The target was a flavin reductase like domain-containing protein.

Target sequence (residues cited without a prefix): MFYRPEDGHGLPHNPFNAIITPRPIGWISTRAADGTNNLAPYSFFNGAAYFPPQVMFSTTGSKPDQDNTKDTVANIEATGVFCVNIVEYAMRDAMNATSQTLPREVDEFAHAGLTPVECETIACARIAGAPAALECKLTQIVTLPGESNRVVFGEVTGIHMRDECLKDGIFDVTTYQPLARLGYRDYSVVRDLFTLARPDD

Starting antibody Fv (H: heavy, L: light, each chain numbered sequentially): VH: EVQLVQSGAEVKKPGASVKVSCKASGYTDTVQFLHWVRQAPGQGLEWIGGISLSKGKAVYRRKFQGRVTMTADTSTSTVYMELSSLRSEDTAVYYCARLIYPLDDDVWGQGTLVTVSS VL: DVQVTQSPSSLSASVGDRVTITCRSSQSSSKRKYGYQFSWYLHKPGKAPQLLIYEASKRASGVPDRFSGSGSGTDFTLTISSLQPEDFATYYCMQFYLAKRTFGQGTKVEIK

Structure prediction before any mutation:
Amino acid sequence: MFYRPEDGHGLPHNPFNAIITPRPIGWISTRAADGTNNLAPYSFFNGAAYFPPQVMFSTTGSKPDQDNTKDTVANIEATGVFCVNIVEYAMRDAMNATSQTLPREVDEFAHAGLTPVECETIACARIAGAPAALECKLTQIVTLPGESNRVVFGEVTGIHMRDECLKDGIFDVTTYQPLARLGYRDYSVVRDLFTLARPDD
Amino acid sequence: EVQLVQSGAEVKKPGASVKVSCKASGYTDTVQFLHWVRQAPGQGLEWIGGISLSKGKAVYRRKFQGRVTMTADTSTSTVYMELSSLRSEDTAVYYCARLIYPLDDDVWGQGTLVTVSS
Amino acid sequence: DVQVTQSPSSLSASVGDRVTITCRSSQSSSKRKYGYQFSWYLHKPGKAPQLLIYEASKRASGVPDRFSGSGSGTDFTLTISSLQPEDFATYYCMQFYLAKRTFGQGTKVEIK
Repeated sequence: MFYRPEDGHGLPHNPFNAIITPRPIGWISTRAADGTNNLAPYSFFNGAAYFPPQVMFSTTGSKPDQDNTKDTVANIEATGVFCVNIVEYAMRDAMNATSQTLPREVDEFAHAGLTPVECETIACARIAGAPAALECKLTQIVTLPGESNRVVFGEVTGIHMRDECLKDGIFDVTTYQPLARLGYRDYSVVRDLFTLARPDD
Repeated sequence: EVQLVQSGAEVKKPGASVKVSCKASGYTDTVQFLHWVRQAPGQGLEWIGGISLSKGKAVYRRKFQGRVTMTADTSTSTVYMELSSLRSEDTAVYYCARLIYPLDDDVWGQGTLVTVSS
Repeated sequence: DVQVTQSPSSLSASVGDRVTITCRSSQSSSKRKYGYQFSWYLHKPGKAPQLLIYEASKRASGVPDRFSGSGSGTDFTLTISSLQPEDFATYYCMQFYLAKRTFGQGTKVEIK
């Protein structure tokens, strides 16, 4: 099957996100100018550079009916910092609870049953007990074509790893089963690994 | 390109209030937080506060707490700053600005002169 | 509120001179958890303020290396190693925390 996006896909649901998979999830915490914490998951998230370590996530121009993305971007514009929390399988329901729009005075950490911990290098909260957290300073916001499409870039200034996820000095993804976004409403977890030797080893 | 356009100059008496508007135009969906800064004649820049357009929630410099109110109309991408109980030392040019630290793509409004005289 | 005191309020200098401007904060920004939240701006009449230095010592993009910042705790310094004709302007220091910004009073650098 072939289609041009401008012509539509002719299917019951848009397959675009089902092709771009498995996607890592950035569970992004920010702090409002008044000190109120915000937390929302982003599946348009990835590493962006290696040295210095940098990440990126995108906010889409979605309709504002269930959209937490405006709060995240407003906080980043105000403060210049954000934290990426890695989502483990055990926290999947808490993550999902933070994807909904809530009344403006609601603390999303408390709503999801999560304990905030102050970051080390930035004025922002991280999730207590998350398998990993990346403290970030804003480096760039890029506007993409379309309605409210933006890519946020950050330089990682601090890295937290849960000790139980380190096995003989290796950060072992099988210890926490990181959650990945698939297409539609589907998710997966990393349970199985295999190793490929590089051709020049 | 984002532009910030402010309302015109105001002349007020001591004890009155002034309300200055700031409308974002251009790529307005990219503007989620705006600041207000003033500059009195012969003086430096003074941050007054800022407001989130997504929630309409403001933060103020303690010096202005109780005299300043900031509001937002997200349907028109417009923010307002109202300063009450005006004194002669409130005579200044009032700027709205989109400031993203430490980026160098700040956007400033043209300024609004507020003159407080008896 | 944090108070930031800048000195001198004005100075006269010639092209090629070394210029030093100082700021003192009423509250330390060397609290190591959040790094240095101290910046320097250049401002000319009719133009927007231009960021020169952030995090006490880092030059913003496109800023010439004649501009340098230093300091820690409550005391911060901007140095212009060799003043150029375009550098005659007013300079502000600024302490930043969350969204809150506290500017110094400014230093007007004038041609001698």

All structures and effects on binding described here were computational predictions, not measurements.

## Mutant 1

H:I100F gave a far worse predicted binder than the starting baseline. In CDR-H3, H:Ile100 had rested against the target's Glu77, which also formed a salt bridge with H:Arg98. With phenylalanine, no reliable complex was obtained, suggesting that an aromatic ring fitted poorly beside this glutamate.

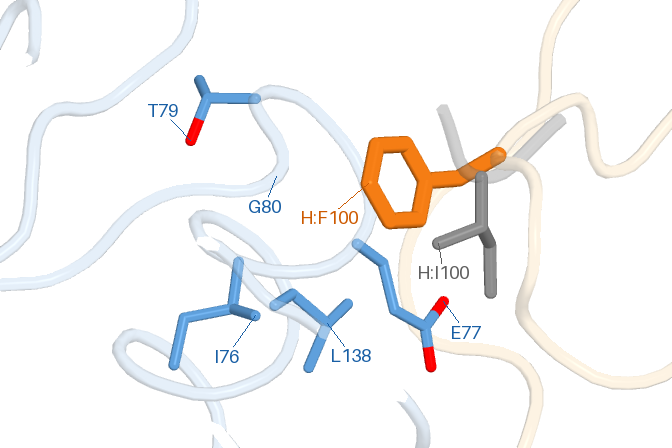
H:I100F is shown with the old side chain in gray, the new one in orange, and target residues including Glu77 and Leu138 in blue. Dashes in these pictures mark polar contacts in a single prediction; a bond that most other predictions lack is treated as absent in the text.

## Mutant 2

Against the baseline, H:Y101P won on predicted affinity and was kept. The tyrosine had only grazed Gly80, whereas proline lay against Ala78 and Thr79. H:Pro102 also reached Leu138, and L:Tyr34 gained contact with Lys137 and a backbone hydrogen bond to Thr121. Proline restricts the backbone and may have held CDR-H3 in a shape suited to the end of this target helix.

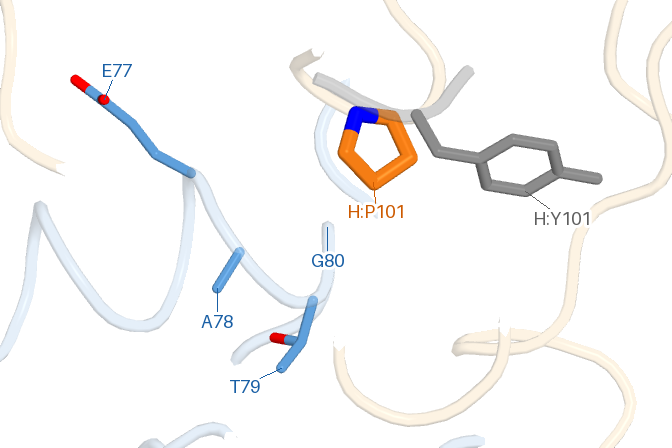
H:Y101P is shown beside target residues Glu77 to Gly80.

## Mutant 3

The H:V31E mutant was predicted to be a much weaker binder than the baseline and was set aside. H:Val31, in CDR-H1, had made only marginal contact with Glu77, yet the mutant could not be placed reliably on the target. That contact did not explain the loss, although an unpartnered negative charge may have been costly in this version of the loop.

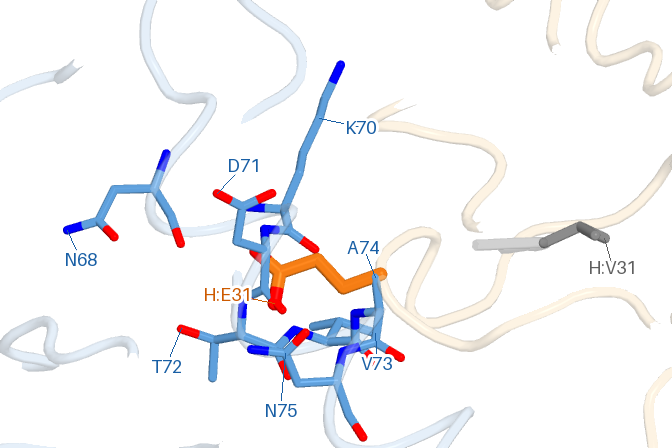
H:V31E is overlaid on the earlier complex near target residues Lys70 to Asn75.

## Mutant 4

Following H:I100K, computed affinity decreased sharply from the baseline. Lysine might in principle have paired with Glu77, where isoleucine had packed, but no dependable binding geometry emerged. Together with the phenylalanine result, this suggested a preference for a compact aliphatic side chain, and isoleucine stayed.

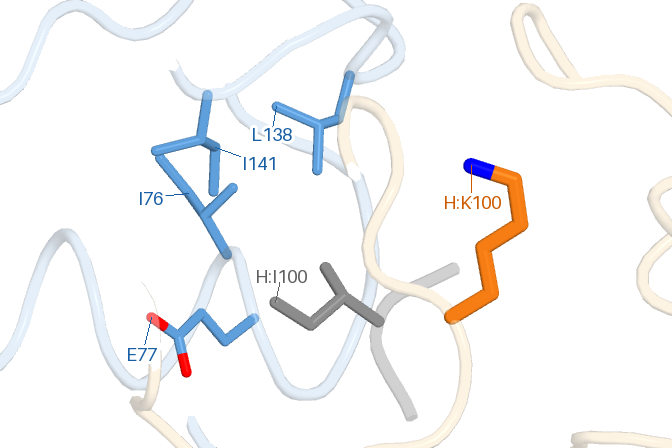
H:I100K is overlaid on the earlier complex with target residues Ile76, Glu77, Leu138 and Ile141.

## Mutant 5

Modelled binding after H:P101V was greatly reduced. Proline had covered Ala78 and Thr79, while the valine mutant had no convincing placement. Because valine is also small and nonpolar, proline's advantage probably came from its ring and backbone constraint rather than simply from being smaller than tyrosine.

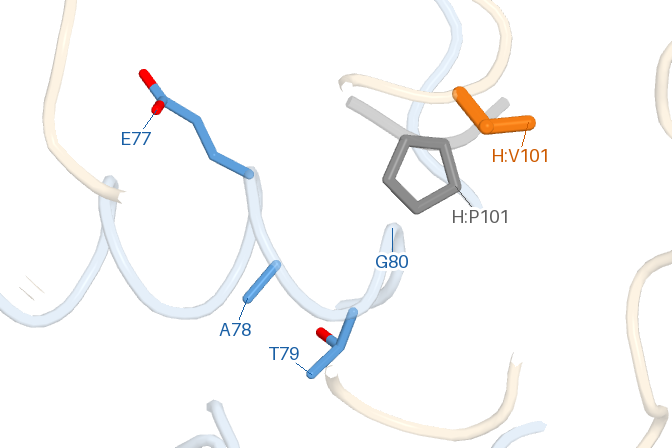
H:P101V is shown beside target residues Glu77 to Gly80.

## Mutant 6

H:Q32S+H:P102T gave a better predicted binder and became the baseline. H:Ser32 kept glutamine's contacts with Val73 and Ala74 and its backbone hydrogen bond to Glu77, but traded packing against Glu77 for a hydrogen bond to Arg150. Where H:Pro102 had leaned on Leu138, threonine hydrogen-bonded to that residue's backbone and touched Gly80. H:Pro101 also reached Gly80, and L:Arg32 met Thr121 and Ile122. Both small polar residues thus found partners, but neither could be credited alone.

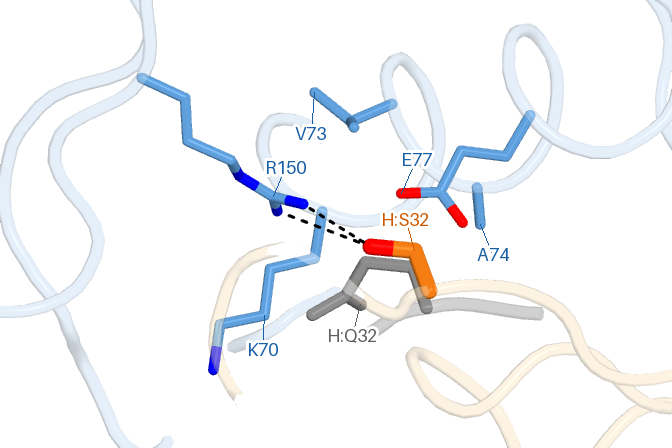
H:Q32S is shown with target residues Lys70, Val73, Ala74, Glu77 and Arg150.

## Mutant 7

Against the baseline, H:K55M lost on predicted affinity. At this CDR-H2 position, methionine preserved lysine's packing against Asp71 and Arg104 and the backbone hydrogen bond to Arg104. The salt bridge to Asp71 disappeared, however, as did the hydrogen bond from H:Ser54 to Asp71. Although H:Thr30 gained a backbone hydrogen bond to Arg150, the positive charge apparently mattered more, and lysine stayed.

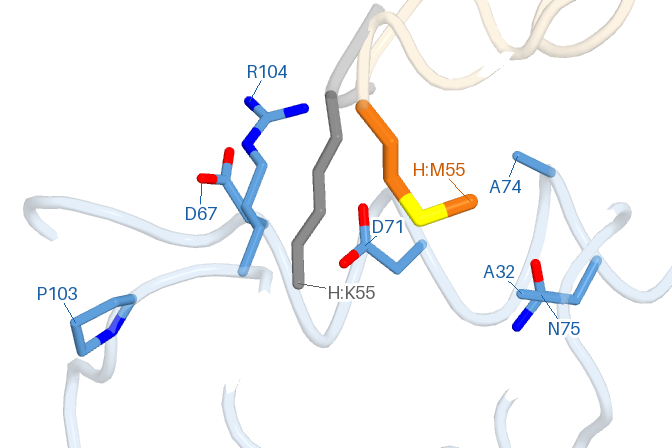
H:K55M is shown among target residues including Asp71 and Arg104.

## Mutant 8

The H:V31E mutant, set against the current baseline, was a stronger predicted binder and was adopted. Valine had merely brushed Glu77 and Arg150. Glutamate packed against Val73 and hydrogen-bonded to its backbone, while its own backbone bonded to Ala74 and Arg150. Nearby, H:Thr28 replaced H:Asp29 as the partner of Ser148, H:Asp29 exchanged a backbone hydrogen bond to Arg150 for a salt bridge, and H:Phe33 gained packing against Glu77.

A carboxylate suits the exposed backbone amides at the start of a helix, where Val73 lay. This design differed from mutant 3 only by H:Q32S+H:P102T, so that pair changed the effect of the glutamate, perhaps by allowing it to reach the helix.

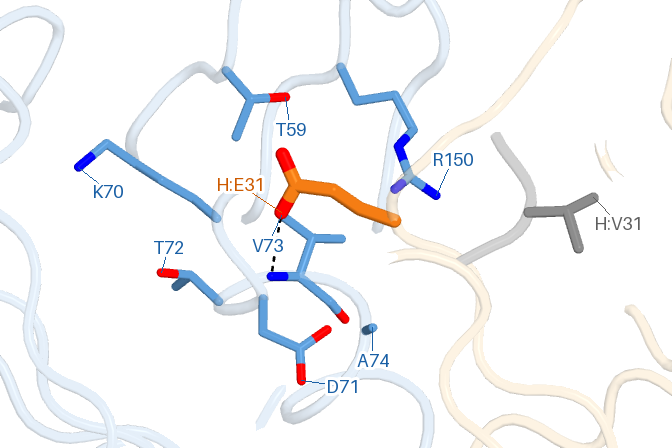
H:V31E is shown near target residues Val73, Ala74 and Arg150, with the old binder overlaid on the new complex.

## Mutant 9

Following H:A58M, predicted affinity fell far below the baseline. H:Ala58, in CDR-H2, had lain just within reach of Ala33 and Asp34, and methionine left no credible complex. The longer side chain may have disturbed the loop, but the contacts did not establish a cause.

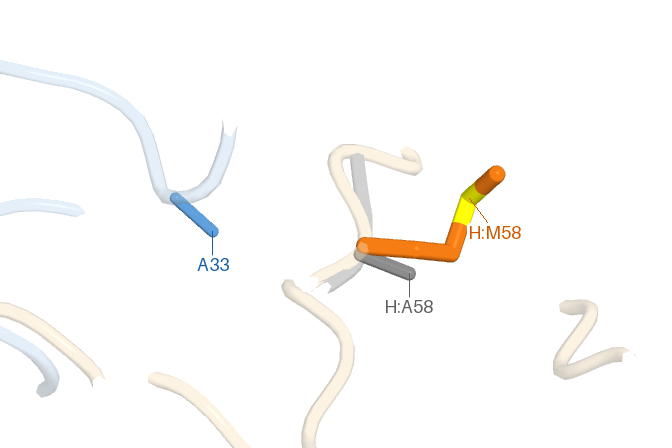
H:A58M is overlaid on the earlier complex near the target's Ala33.

## Mutant 10

Computed binding after H:V59Y+L:Y34A was greatly reduced, and neither substitution was kept. H:Tyr59 retained valine's contact with Ala33 and added Asp34. In CDR-L1, L:Tyr34 had packed against Thr121, Lys137 and Thr157 and shared a backbone hydrogen bond with Thr121, whereas alanine made no lasting contact.

The antibody shifted, gaining some contacts but losing the hydrogen bonds from H:Glu31 to Val73 and Ala74 and from H:Thr28 to Ser148. Removal of the light-chain ring or added bulk in CDR-H2 could each have contributed.

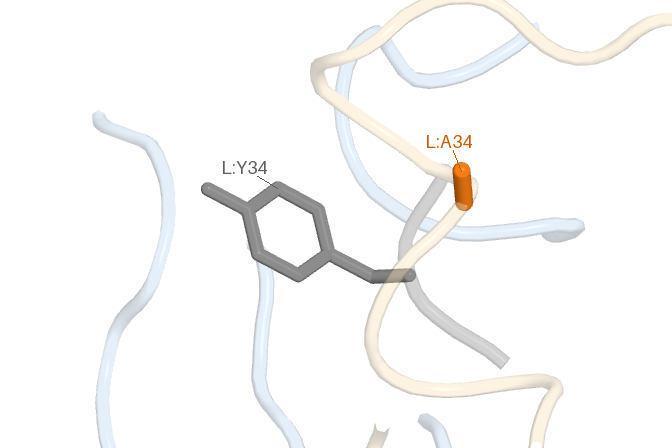
L:Y34A is shown with the old binder overlaid on the new complex and no target residue near enough to draw.

## Mutant 11

H:E31W gave a worse predicted binder than the baseline. Tryptophan lay against Thr59 and Val73 but reproduced none of glutamate's hydrogen bonds, and H:Thr28 lost its bond to Ser148. Gains elsewhere, including a salt bridge from H:Lys57 to Asp34, apparently did not compensate. The site seemed to reward hydrogen bonding over nonpolar area.

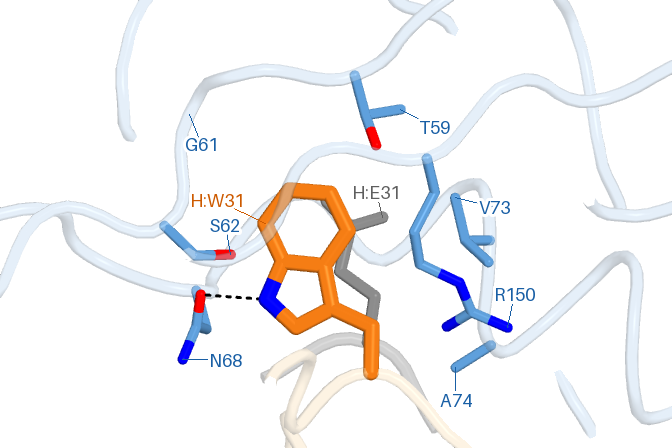
H:E31W is shown among target residues including Thr59, Val73, Ala74 and Arg150.

## Mutant 12

Against the baseline, H:L53V roughly tied on predicted affinity and was not adopted. Neither leucine nor valine made persistent contact with the target from this CDR-H2 position, which probably explained why the conservative exchange mattered little.

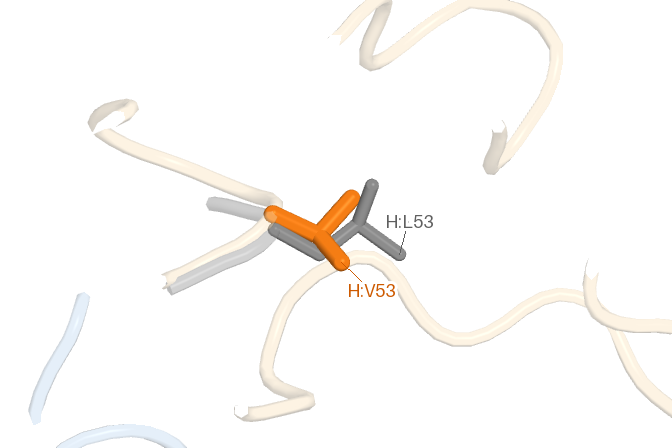
H:L53V is shown with no target residue near enough to draw.

## Mutant 13

The H:L103P mutant was modelled as a much weaker binder than the baseline. H:Leu103 had extended from CDR-H3 onto Leu138, Thr139 and Ile141 along a target strand. With proline, no reliable complex formed. Its short ring probably could not cover this largely nonpolar patch and may also have distorted the loop.

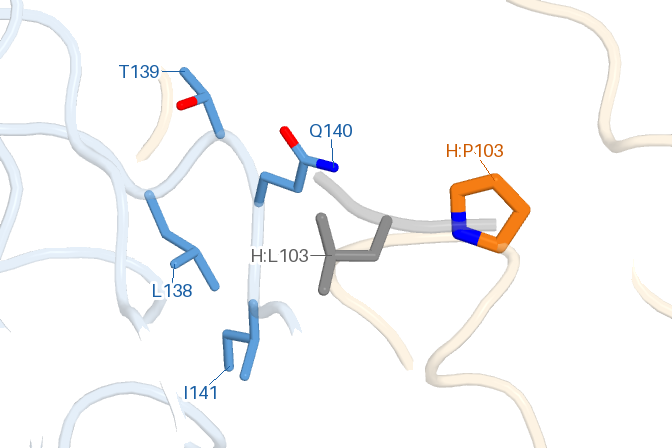
H:L103P is overlaid on the earlier complex beside target residues Leu138 to Ile141.

## Mutant 14

Following H:D105N, predicted affinity was about maintained, and the baseline stood. Neither residue engaged the target steadily from this CDR-H3 position. L:Leu98 gained contact with Thr79, while L:Arg32 lost its salt bridge to Glu118 and its packing against Glu118 and Thr121. These changes may have been minor or may have offset one another.

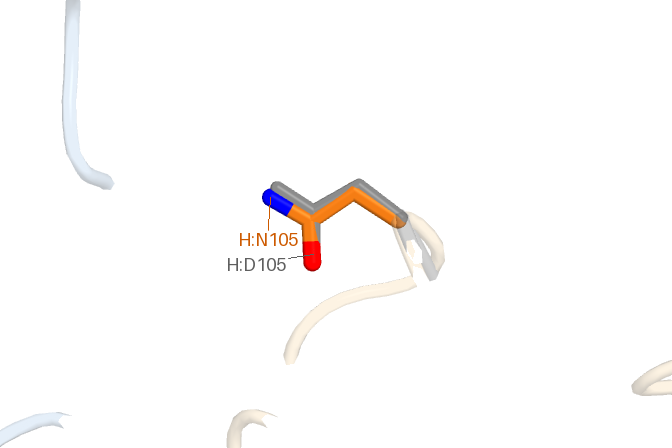
H:D105N is shown with no target residue within drawing distance.

## Mutant 15

Predicted binding after L:R101F was greatly reduced. In CDR-L3, L:Arg101 had donated a hydrogen bond to the backbone of Ala78, and the mutant could not be positioned with confidence. Arginine suits the exposed carbonyls at the end of a helix, so the lack of a donor on the phenyl ring was a plausible cause.

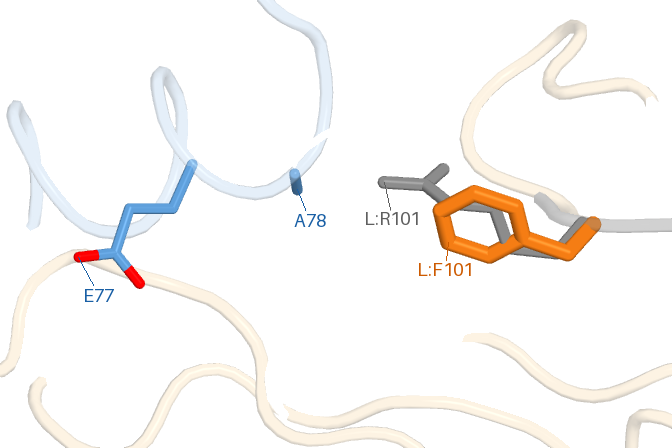
L:R101F is overlaid on the earlier complex near the target's Glu77 and Ala78.

## Mutant 16

H:T30K+H:E31L gave a worse predicted binder and was not kept. H:Thr30 had only skimmed Ser62 and Ser148, and its replacement made a backbone hydrogen bond to Arg150. Leucine, however, lost glutamate's hydrogen bonds and only grazed Glu77 and Arg150, much as valine had. H:Ser32 gained packing along the helix, but the bonds from H:Thr28 to Ser148 and H:Ser52 to Asp71 disappeared. Loss of the glutamate was a plausible cause given mutant 11, although the lysine's effect was not isolated.

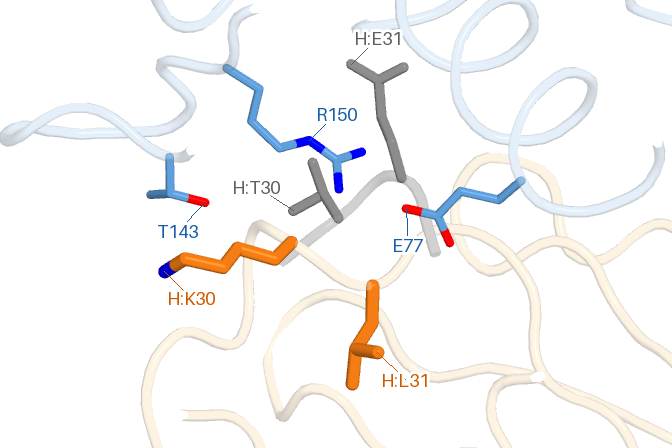
H:T30K+H:E31L is shown near target residues Glu77, Thr143 and Arg150, with the old binder overlaid on the new complex.

## The resulting design

The best design carried H:V31E+H:Q32S+H:Y101P+H:P102T and was predicted to bind far better than the starting antibody.

Final sequence: VH: EVQLVQSGAEVKKPGASVKVSCKASGYTDTESFLHWVRQAPGQGLEWIGGISLSKGKAVYRRKFQGRVTMTADTSTSTVYMELSSLRSEDTAVYYCARLIPTLDDDVWGQGTLVTVSS VL: DVQVTQSPSSLSASVGDRVTITCRSSQSSSKRKYGYQFSWYLHKPGKAPQLLIYEASKRASGVPDRFSGSGSGTDFTLTISSLQPEDFATYYCMQFYLAKRTFGQGTKVEIK

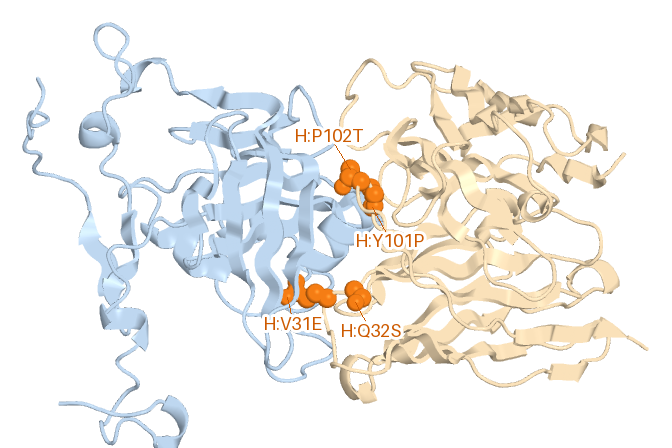
The final complex is shown with the target in pale blue, the binder in pale orange and the substituted side chains as orange spheres.

The predictions favored a binder that gripped the target helix from Thr72 to Thr79 at both ends. At its start, they favored a carboxylate at H:Glu31, but only once the small polar pair H:Ser32 and H:Thr102 was present. Toward its end, they favored the compact aliphatic H:Ile100, the rigid H:Pro101 and the hydrogen-bond donor L:Arg101. H:Phe33 and H:Arg98 also engaged this helix but were never varied.

Around the helix, the preferred design kept a positive charge at H:Lys55 near Asp71 and Glu108, a nonpolar H:Leu103 on the strand, and a small H:Ala58. The aromatic L:Tyr34 also made broad contact, though it was tested only in a double mutant.

The predictions disfavored an aromatic or charged replacement for H:Ile100, valine for H:Pro101, proline for H:Leu103, added bulk at H:Ala58, and nonpolar replacements for H:Lys55, L:Arg101 or an established H:Glu31.